Antibody substitutions against a DUF3572 family protein

The target is a DUF3572 family protein: MQQDQAEALAVQALAFIASDPELLPRFLSLTGIEADQIRQAAREPGFLAGVLQFILAHEPTLIRFSEETQTDPALVSRALNALPFGDNRYEQSI

The starting antibody Fv, with heavy and light chains each numbered sequentially: VH: QVQLKQSGPGLVQPGGSLSITCTVSGFLLEDSNVHWVRQSPGKGLEWLGVIKEDGSTYYNTPFTSRLSINKDNSKSQVFFKMNSLQSNDTAIYYCARLTSLFGIYSAYWGQGTLVTVSA VL: DIQMTQSPVILSVSPGERVSFSCRASQSIGDLLHWYQQRTNGSPRLLIKYASTLQSGIPSRFSGSGSGTDFTLSINSVESEDIADYYCQQSKQLPITFGAGTKLELK

In silico complex, binder last:
């Protein structure tokens, strides 16, 4: 999967989260991003990979995203691996 | 706005106990890890331990025998307790929300609690 | 444990000068390195995350570079408000560890 295709999918995932009154607050709470900082955070390298990781971390959310966007769930994982920092950060935990 | 507010400064006698309450706002304790770090002239910034979102704890090895961290999710409070303090435990103690979840790093620190251990 | 070594201990510069802070990890930490500023009587303030990403609200005169074991924080034109201590911190593994800090002072 090319990086620009993965970016387009991640932007779709961001729009999906942003339109959901439960997912957006949860995404901000888990990442520590404040609501007034999300535009600036979205320009950071690794932000789009973080969006896809959030989707992938909860199977019901992944299924909903896949159904609403007509996206194969396997493509979401492949898109993550094609994004900057998608393969070297999400195994880290503190 | 994410905030961590700590209970005020303490004076502790050698061998005594330290208790600090960290009250958080702008996030849920059931969703976040809260770390404790102290700062002293001798050892600089030193990580003490963490209480995780699920309530489990991990303490830095030198402190495992005398450190206890607990929380009450409904009150948005984290409770730090350390026993058997000596003079080299004099430091500023911080609670901090430090997370790298989803490859997104965020860091918010309390204002610090000065703890002085003196005879 | 991962040791973080900062140098120098003190940097003395004039306003407008460029300054660099060095941080070295005892083992590779990838880009899992974060920089903090601490002013007198203040709490640590996040400046740079993941070695090179500027935190929201931090002036663009701050920048970070490096990966693996060697990292640099730079201020391209020092201002008086930049007088502070600067710390690096790794997030690769517990225990979280910090450098001993570099003090920035103005001549």
């Amino acid at each position: 999967m090319q990086q620009d295709q993965a970016e387009a999918l991640a932007v779709q995932a961001l729009a999906f989260i942003a339109s959901d009154p439960e997912l957006l607050p949860r995404f901000l709470s888990l990442t520590g991003i404040e609501a007034d900082q999300i535009r600036q955070a979205a320009r950071e390298p690794g932000f789009l990979a973080g969006v896809l990781q959030f989707i992938l971390a909860h199977e019901p959310t992944l299924i909903r995203f896949s159904e609403e966007t007509q996206t194969d769930p396997a493509l979401v994982s492949r898109a993550l691996n094609a994004l900057p920092f998608g393969d070297n950060r999400y195994e880290q935990s503190i | 706005q994410v905030q961590l507010k700590q209970s005020g400064p303490g004076l502790v006698q050698p061998g005594g106990s330290l208790s600090i309450t960290c009250t958080v706002s702008g996030f849920l304790l059931e969703d976040s890890n809260v770390h404790w770090v102290r700062q002293s002239p001798g050892k600089g910034l030193e990580w003490l331990g963490v209480i995780k979102e699920d309530g489990s704890t991990y303490y830095n090895t030198p402190f495992t025998s005398r450190l206890s961290i607990n929380k009450d999710n409904s009150k948005s409070q984290v409770f730090f307790k350390m026993n058997s303090l000596q003079s080299n435990d004099t430091a500023i103690y911080y609670c901090a929300r430090l997370t790298s979840l989803f490859g997104i790093y965020s860091a918010y620190w309390g204002q610090g609690t000065l703890v002085t251990v003196s005879a | 444990d991962i040791q973080m070594t900062q140098s120098p201990v003190i940097l003395s510069v004039s306003p407008g000068e460029r300054v660099s802070f060095s941080c070295r990890a005892s083992q590779s930490i990838g880009d899992l390195l974060h920089w903090y500023q601490q002013r007198t009587n203040g709490s640590p303030r996040l400046l740079i995350k993941y070695a090179s990403t500027l935190q929201s609200g931090i002036p663009s005169r701050f920048s970070g570079s490096g990966s693996g074991t060697d990292f640099t924080l730079s201020i391209n034109s020092v201002e008086s408000e930049d007088i502070a201590d600067y710390y690096c911190q790794q997030s690769k593994q517990l225990p979280i560890t910090f450098g001993a800090g570099t003090k920035l002072e103005l001549k």

Every structure here, and every gain, loss or neutral effect, is computed rather than measured.

1. Does the heavy Thr99 to Phe variant retain less affinity than its parent, the starting design? Yes, it is predicted to retain far less. In CDR-H3, the small threonine only grazes target Leu30, Thr31 and Ile94. With phenylalanine, no reliable binding arrangement emerges, perhaps because the ring is too large for that space. We keep threonine.

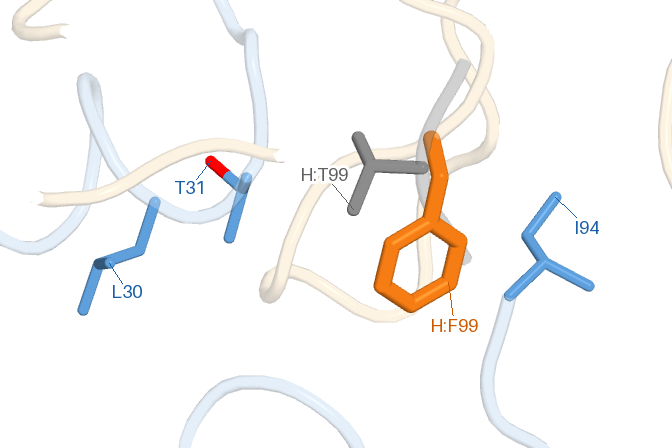
Heavy Thr99 to Phe is overlaid on the parent's pose near target Leu30, Thr31 and Ile94, with the old side chain gray, the new one orange and target residues blue. These views use one predicted model apiece and draw its polar contacts as dashes; the text counts only contacts that most of the models share.

2. Is binding impaired by heavy Leu101 to Ile together with heavy Ser106 to Gly? Yes, the prediction is severe impairment. Both sit in CDR-H3, where Leu101 rests against target Leu30, while Ser106 hydrogen-bonds to the backbone of target Thr31 and lies against Gly32. The variant cannot be placed with confidence. Glycine removes a hydroxyl and may loosen the loop, but this pair alone cannot tell us which substitution is responsible. The parent stays.

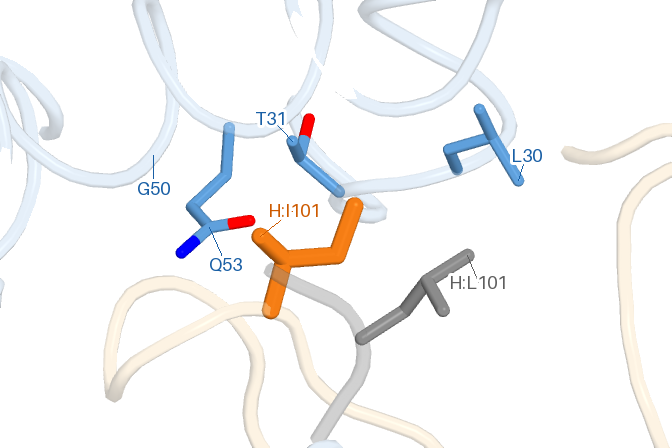
Heavy Leu101 to Ile is shown with target Leu30, Thr31, Gly50 and Gln53.

3. Is there any binding benefit from heavy Ile104 to Phe? None; it is a predicted liability. This CDR-H3 isoleucine nestles against target Thr31, Ile33 and Gly50, whereas the variant's position is uncertain. Both side chains are hydrophobic, so size or shape is the likely difficulty. Isoleucine remains.

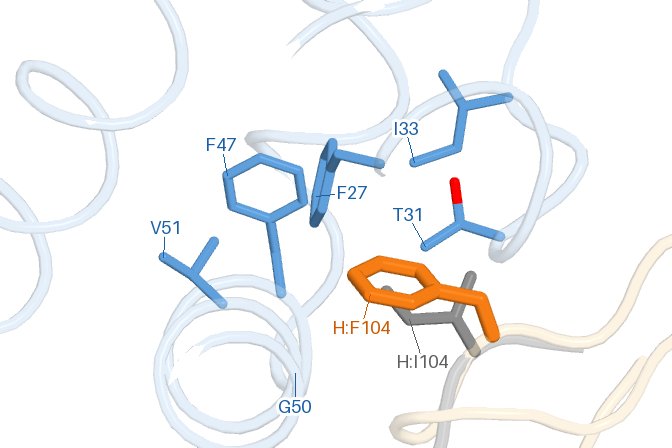
Heavy Ile104 to Phe appears among target Phe27, Thr31, Ile33, Phe47, Gly50 and Val51.

4. Where does heavy Phe102 to His belong: stronger binder, weaker binder or no change? A much weaker binder, as modelled. From CDR-H3, the phenyl ring reaches target Leu30, Gly50, Gln53, Phe54 and Ala57, a largely nonpolar patch formed by helices. Histidine yields no dependable complex, and its smaller, more polar ring probably covers that patch poorly. We keep phenylalanine.

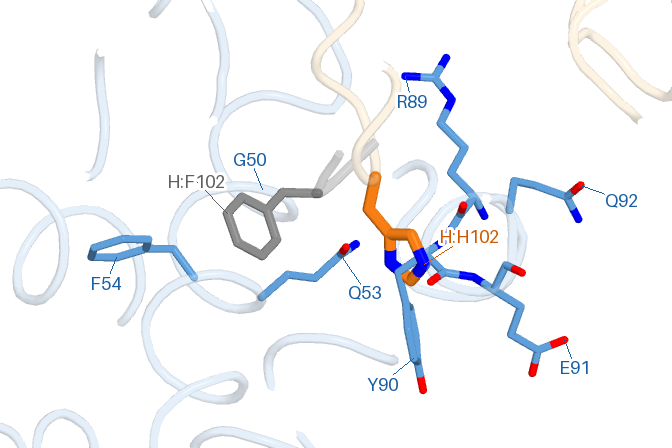
Heavy Phe102 to His is overlaid on the parent's pose, with target residues including Gly50, Gln53 and Phe54.

5. Should heavy Leu101 to Ile, on its own, be avoided? No, it greatly boosts predicted binding. The side chain's packing moves from target Leu30 to Thr31. Meanwhile, heavy Ile104 loses touch with target Gly50, and light Leu32 with target Gln92. These contacts do not explain so large a gain, though branching nearer the backbone might help shape the loop. Variant 2 differs from this one only by heavy Ser106 to Gly, which points to that substitution as its problem. The Ile101 variant becomes the parent.

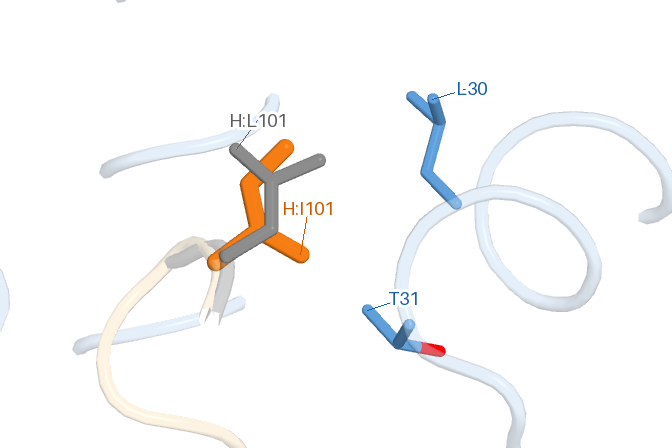
Heavy Leu101 to Ile is shown beside target Leu30 and Thr31.

6. Does the heavy Leu28 to Gln variant retain less affinity than the parent? No, it is expected to retain about the same. Either residue at this CDR-H1 position merely brushes target Ser29, which may be why polarity matters little. Elsewhere, heavy His35 gains a hydrogen bond to the backbone of target Ile94, without evident reward. The parent is unchanged.

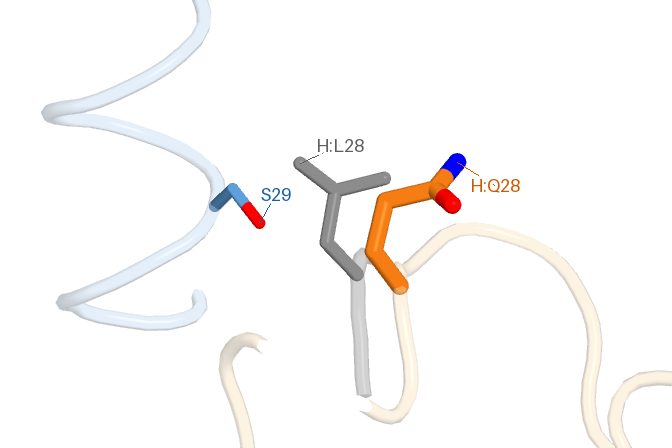
Heavy Leu28 to Gln appears beside target Ser29.

7. Is binding impaired by light Lys92 to Arg? Yes, modelled binding is impaired. The positive charge in CDR-L3 is preserved, and a glancing contact shifts from target Gln92 to Tyr90. Farther away, heavy Val2 and Asp31 lose hydrogen bonds to target Glu34 and Ser29, respectively. Heavy His35 and Tyr108 gain them to the target's Ile94 backbone and Glu34, and heavy Thr99 settles against target Thr31. This mixed exchange offers no clear cause for the decline. Lysine stays.

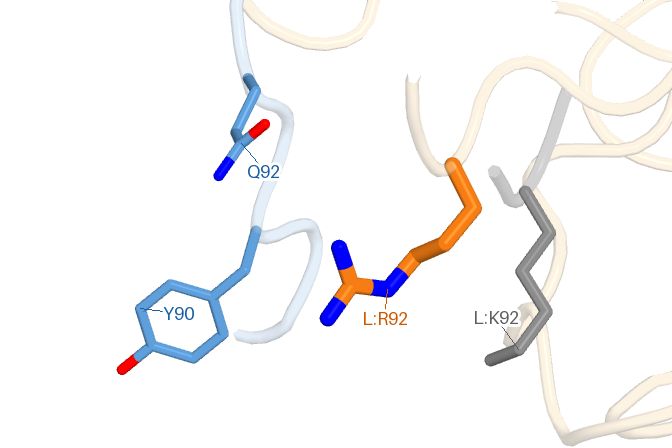
Light Lys92 to Arg is shown with target Tyr90 and Gln92.

8. Does any binding benefit come from heavy Tyr108 to Phe? No benefit and no harm are predicted. Removing this CDR-H3 hydroxyl costs a hydrogen bond to the backbone of target Gly32, but the ring now leans on target Glu34, and heavy His35 bonds to the target's Ile94 backbone. The hydroxyl seems dispensable, or its loss is compensated. We continue with tyrosine.

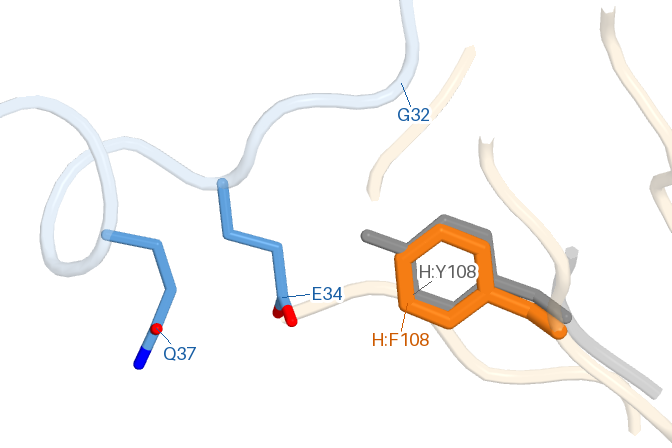
Heavy Tyr108 to Phe appears with target Gly32, Glu34 and Gln37.

9. Does heavy Ser32 to Leu make a stronger binder, a weaker one or no difference? A stronger binder, by prediction. In CDR-H1, serine scarcely reaches target Ser29, whereas leucine presses against target Leu30, which heavy Ile101 now also contacts. Covering that hydrophobic side chain plausibly supplies the gain. Hydrogen bonds also form from the heavy Gly26 backbone to target Ser29 and from heavy His35 to the target's Ile94 backbone. In exchange, heavy Val2 lets go of target Glu34, and heavy Asp31 loses its bond to target Ser29. This variant becomes the parent.

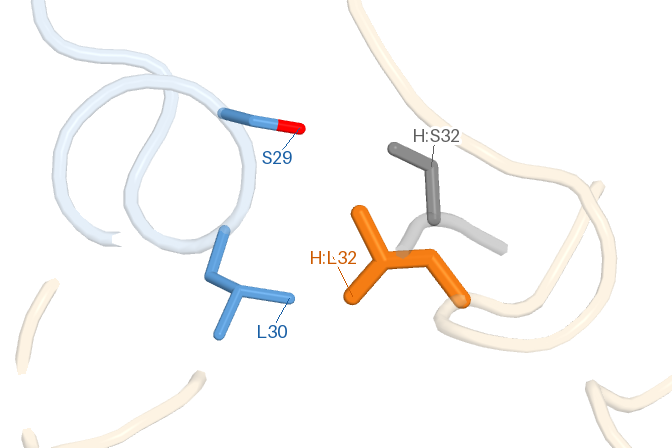
Heavy Ser32 to Leu is shown beside target Ser29 and Leu30.

10. Should heavy Ser100 to Ile be avoided? Not necessarily; its computed effect is about neutral. This CDR-H3 position trades a hydrogen bond to the backbone of target Tyr90 for packing against Tyr90 and Ile94, while heavy Ile104 parts from target Ile33. The gains and losses may simply cancel. We keep serine.

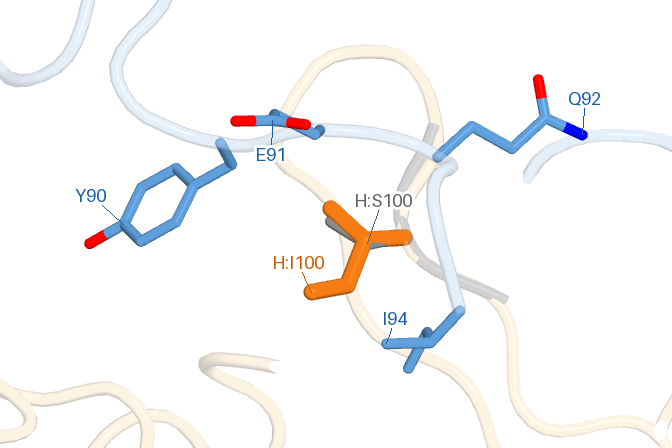
Heavy Ser100 to Ile appears among target Tyr90, Glu91, Gln92 and Ile94.

11. Does a variant combining heavy Asp31 to Thr and heavy Ile101 to Leu retain less affinity than the parent? Yes, its predicted affinity is far lower. In the parent both residues touch target Leu30, and Asp31, in CDR-H1, forms a salt bridge with target Arg26. The variant has no trustworthy pose. Threonine cannot supply the negative charge, and leucine reverses an earlier gain, so either could contribute. Neither is carried forward.

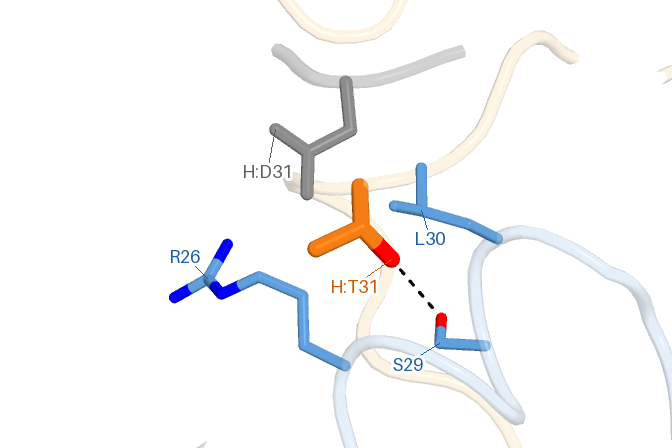
Heavy Asp31 to Thr is shown with target Arg26, Ser29 and Leu30.

12. Is binding impaired by heavy Gly103 to Pro with light Lys92 to Pro? Yes, it is predicted to suffer badly. The glycine only skims target Gln53 and the lysine has no consistent target contact, so lost contacts explain little. The variant's placement is unresolved. Proline restricts the backbone and might distort CDR-H3, CDR-L3 or both. The parent stands.

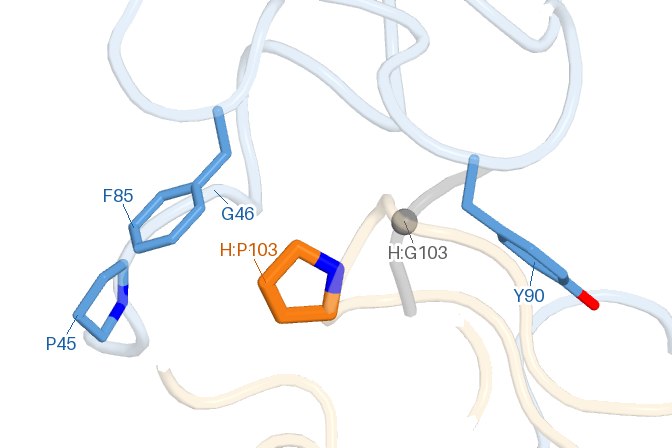
Heavy Gly103 to Pro appears with target Pro45, Gly46, Phe85 and Tyr90.

13. Is there any binding benefit from heavy Leu32 to Phe with heavy Arg97 to Ser? None; the pair is a large computed liability. In the parent, Leu32 covers target Leu30, and Arg97, at the base of CDR-H3, hydrogen-bonds to the backbone of target Ser29 and Leu30. No convincing complex emerges for the variant. Serine is probably too short to make those bonds, and phenylalanine may crowd the site, but we cannot separate the effects. Both are set aside.

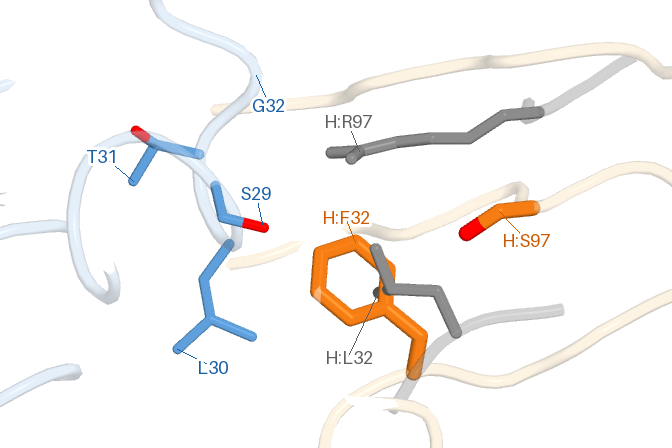
Heavy Leu32 to Phe and heavy Arg97 to Ser are shown with target Ser29, Leu30, Thr31 and Gly32.

14. Which bin takes heavy Gly103 to Glu with light Asp31 to Ile: stronger, weaker or unchanged? Far weaker, in the prediction. Isoleucine cannot make the salt bridge that the CDR-L1 aspartate forms with target Arg89, and glutamate adds bulk and charge where glycine lay just within reach of target Gln53. The new contacts cannot be read reliably. Both replacements of heavy Gly103 accompany large losses, but neither comes alone, so a need for glycine is only a suspicion. We keep the parent.

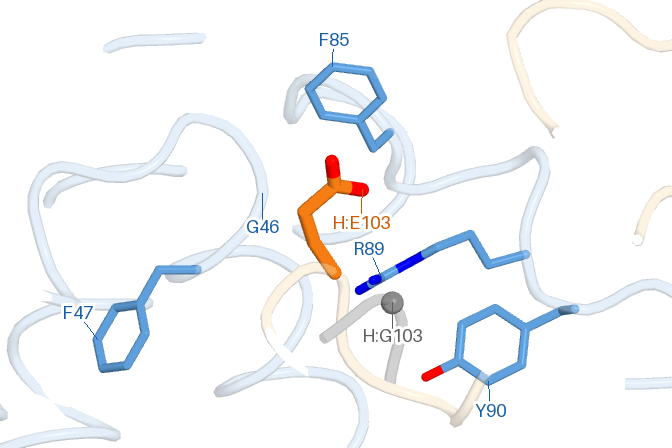
Heavy Gly103 to Glu appears among target Gly46, Phe47, Phe85, Arg89 and Tyr90.

15. Should light Leu32 to Lys with light Ser56 to Arg be avoided? No, the pair boosts predicted binding. In CDR-L2, serine rests against target Gln37 and Gln40. Arginine keeps those contacts, hydrogen-bonds to Gln37, reaches target Ala41 and forms a salt bridge with target Glu44. In CDR-L1, leucine's packing against target Tyr90 gives way to lysine's faint contact with target Asn88. Heavy Ile104 also leaves target Ile33, and the light Gly57 backbone loses its bond to target Gln40. Arginine's length and charge appear to suit this polar, acidic patch, though the gain belongs to the pair. Both are carried forward.

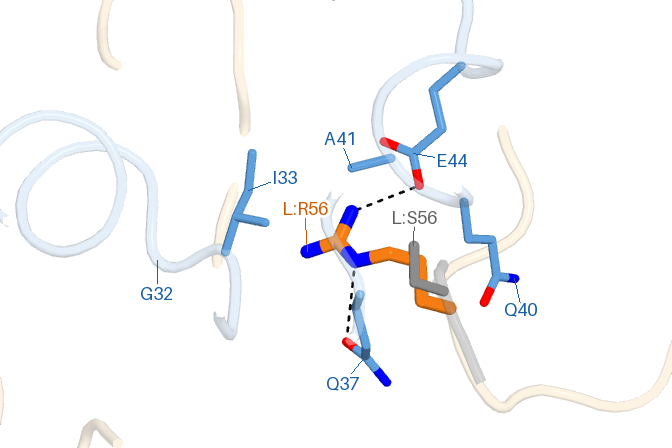
Light Ser56 to Arg is shown with target residues including Gln37, Gln40, Ala41 and Glu44.

The best design therefore combines heavy Ser32 to Leu, heavy Leu101 to Ile, light Leu32 to Lys and light Ser56 to Arg. It has a confidently modelled interface and is predicted to bind far better than the start.

Its sequence is: VH: QVQLKQSGPGLVQPGGSLSITCTVSGFLLEDLNVHWVRQSPGKGLEWLGVIKEDGSTYYNTPFTSRLSINKDNSKSQVFFKMNSLQSNDTAIYYCARLTSIFGIYSAYWGQGTLVTVSA VL: DIQMTQSPVILSVSPGERVSFSCRASQSIGDKLHWYQQRTNGSPRLLIKYASTLQRGIPSRFSGSGSGTDFTLSINSVESEDIADYYCQQSKQLPITFGAGTKLELK

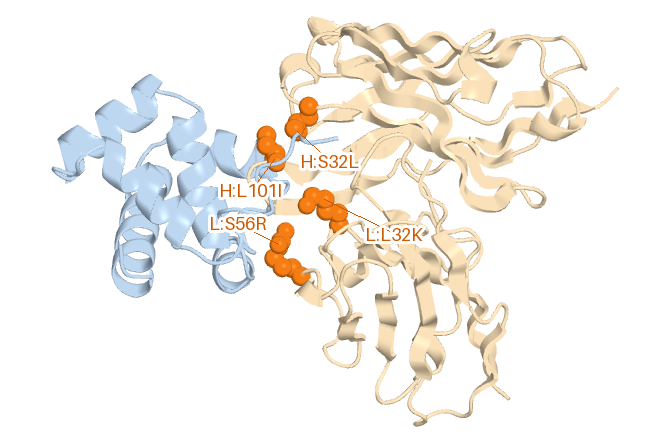
The whole final complex shows the target in pale blue, the antibody in pale orange and the side chains that differ from the start as orange spheres.

What, then, does this target want from a binder? The predictions favor closely fitted hydrophobic side chains around target Leu30, Thr31 and the helix bearing Phe54: phenylalanine at heavy 102, leucine at heavy 32, and isoleucine at heavy 101 and 104. The preference at 101 is strong even though that residue is not among the final design's main contacts.

Around this patch, the favored designs keep heavy Arg97 and Ser106 as hydrogen-bond partners for the target backbone, a negative heavy Asp31 opposite target Arg26, and heavy Asn33, heavy His35 and light Leu94 around target Ile94. Of these, only Ser106 has support from a comparison that isolates it. Opposite target Glu44, the best design offers positive charge from light Lys49 and Arg56, the latter favored in company with light Lys32.

The predictions tolerate glutamine at heavy 28, isoleucine at heavy 100 and phenylalanine at heavy 108. They argue against phenylalanine at heavy 99 or 104, histidine at heavy 102 and glycine at heavy 106. Less certainly, since the evidence comes from paired substitutions, they discourage replacing heavy Gly103, putting proline at light 92, enlarging heavy Leu32, or removing heavy Arg97 or either chain's Asp31.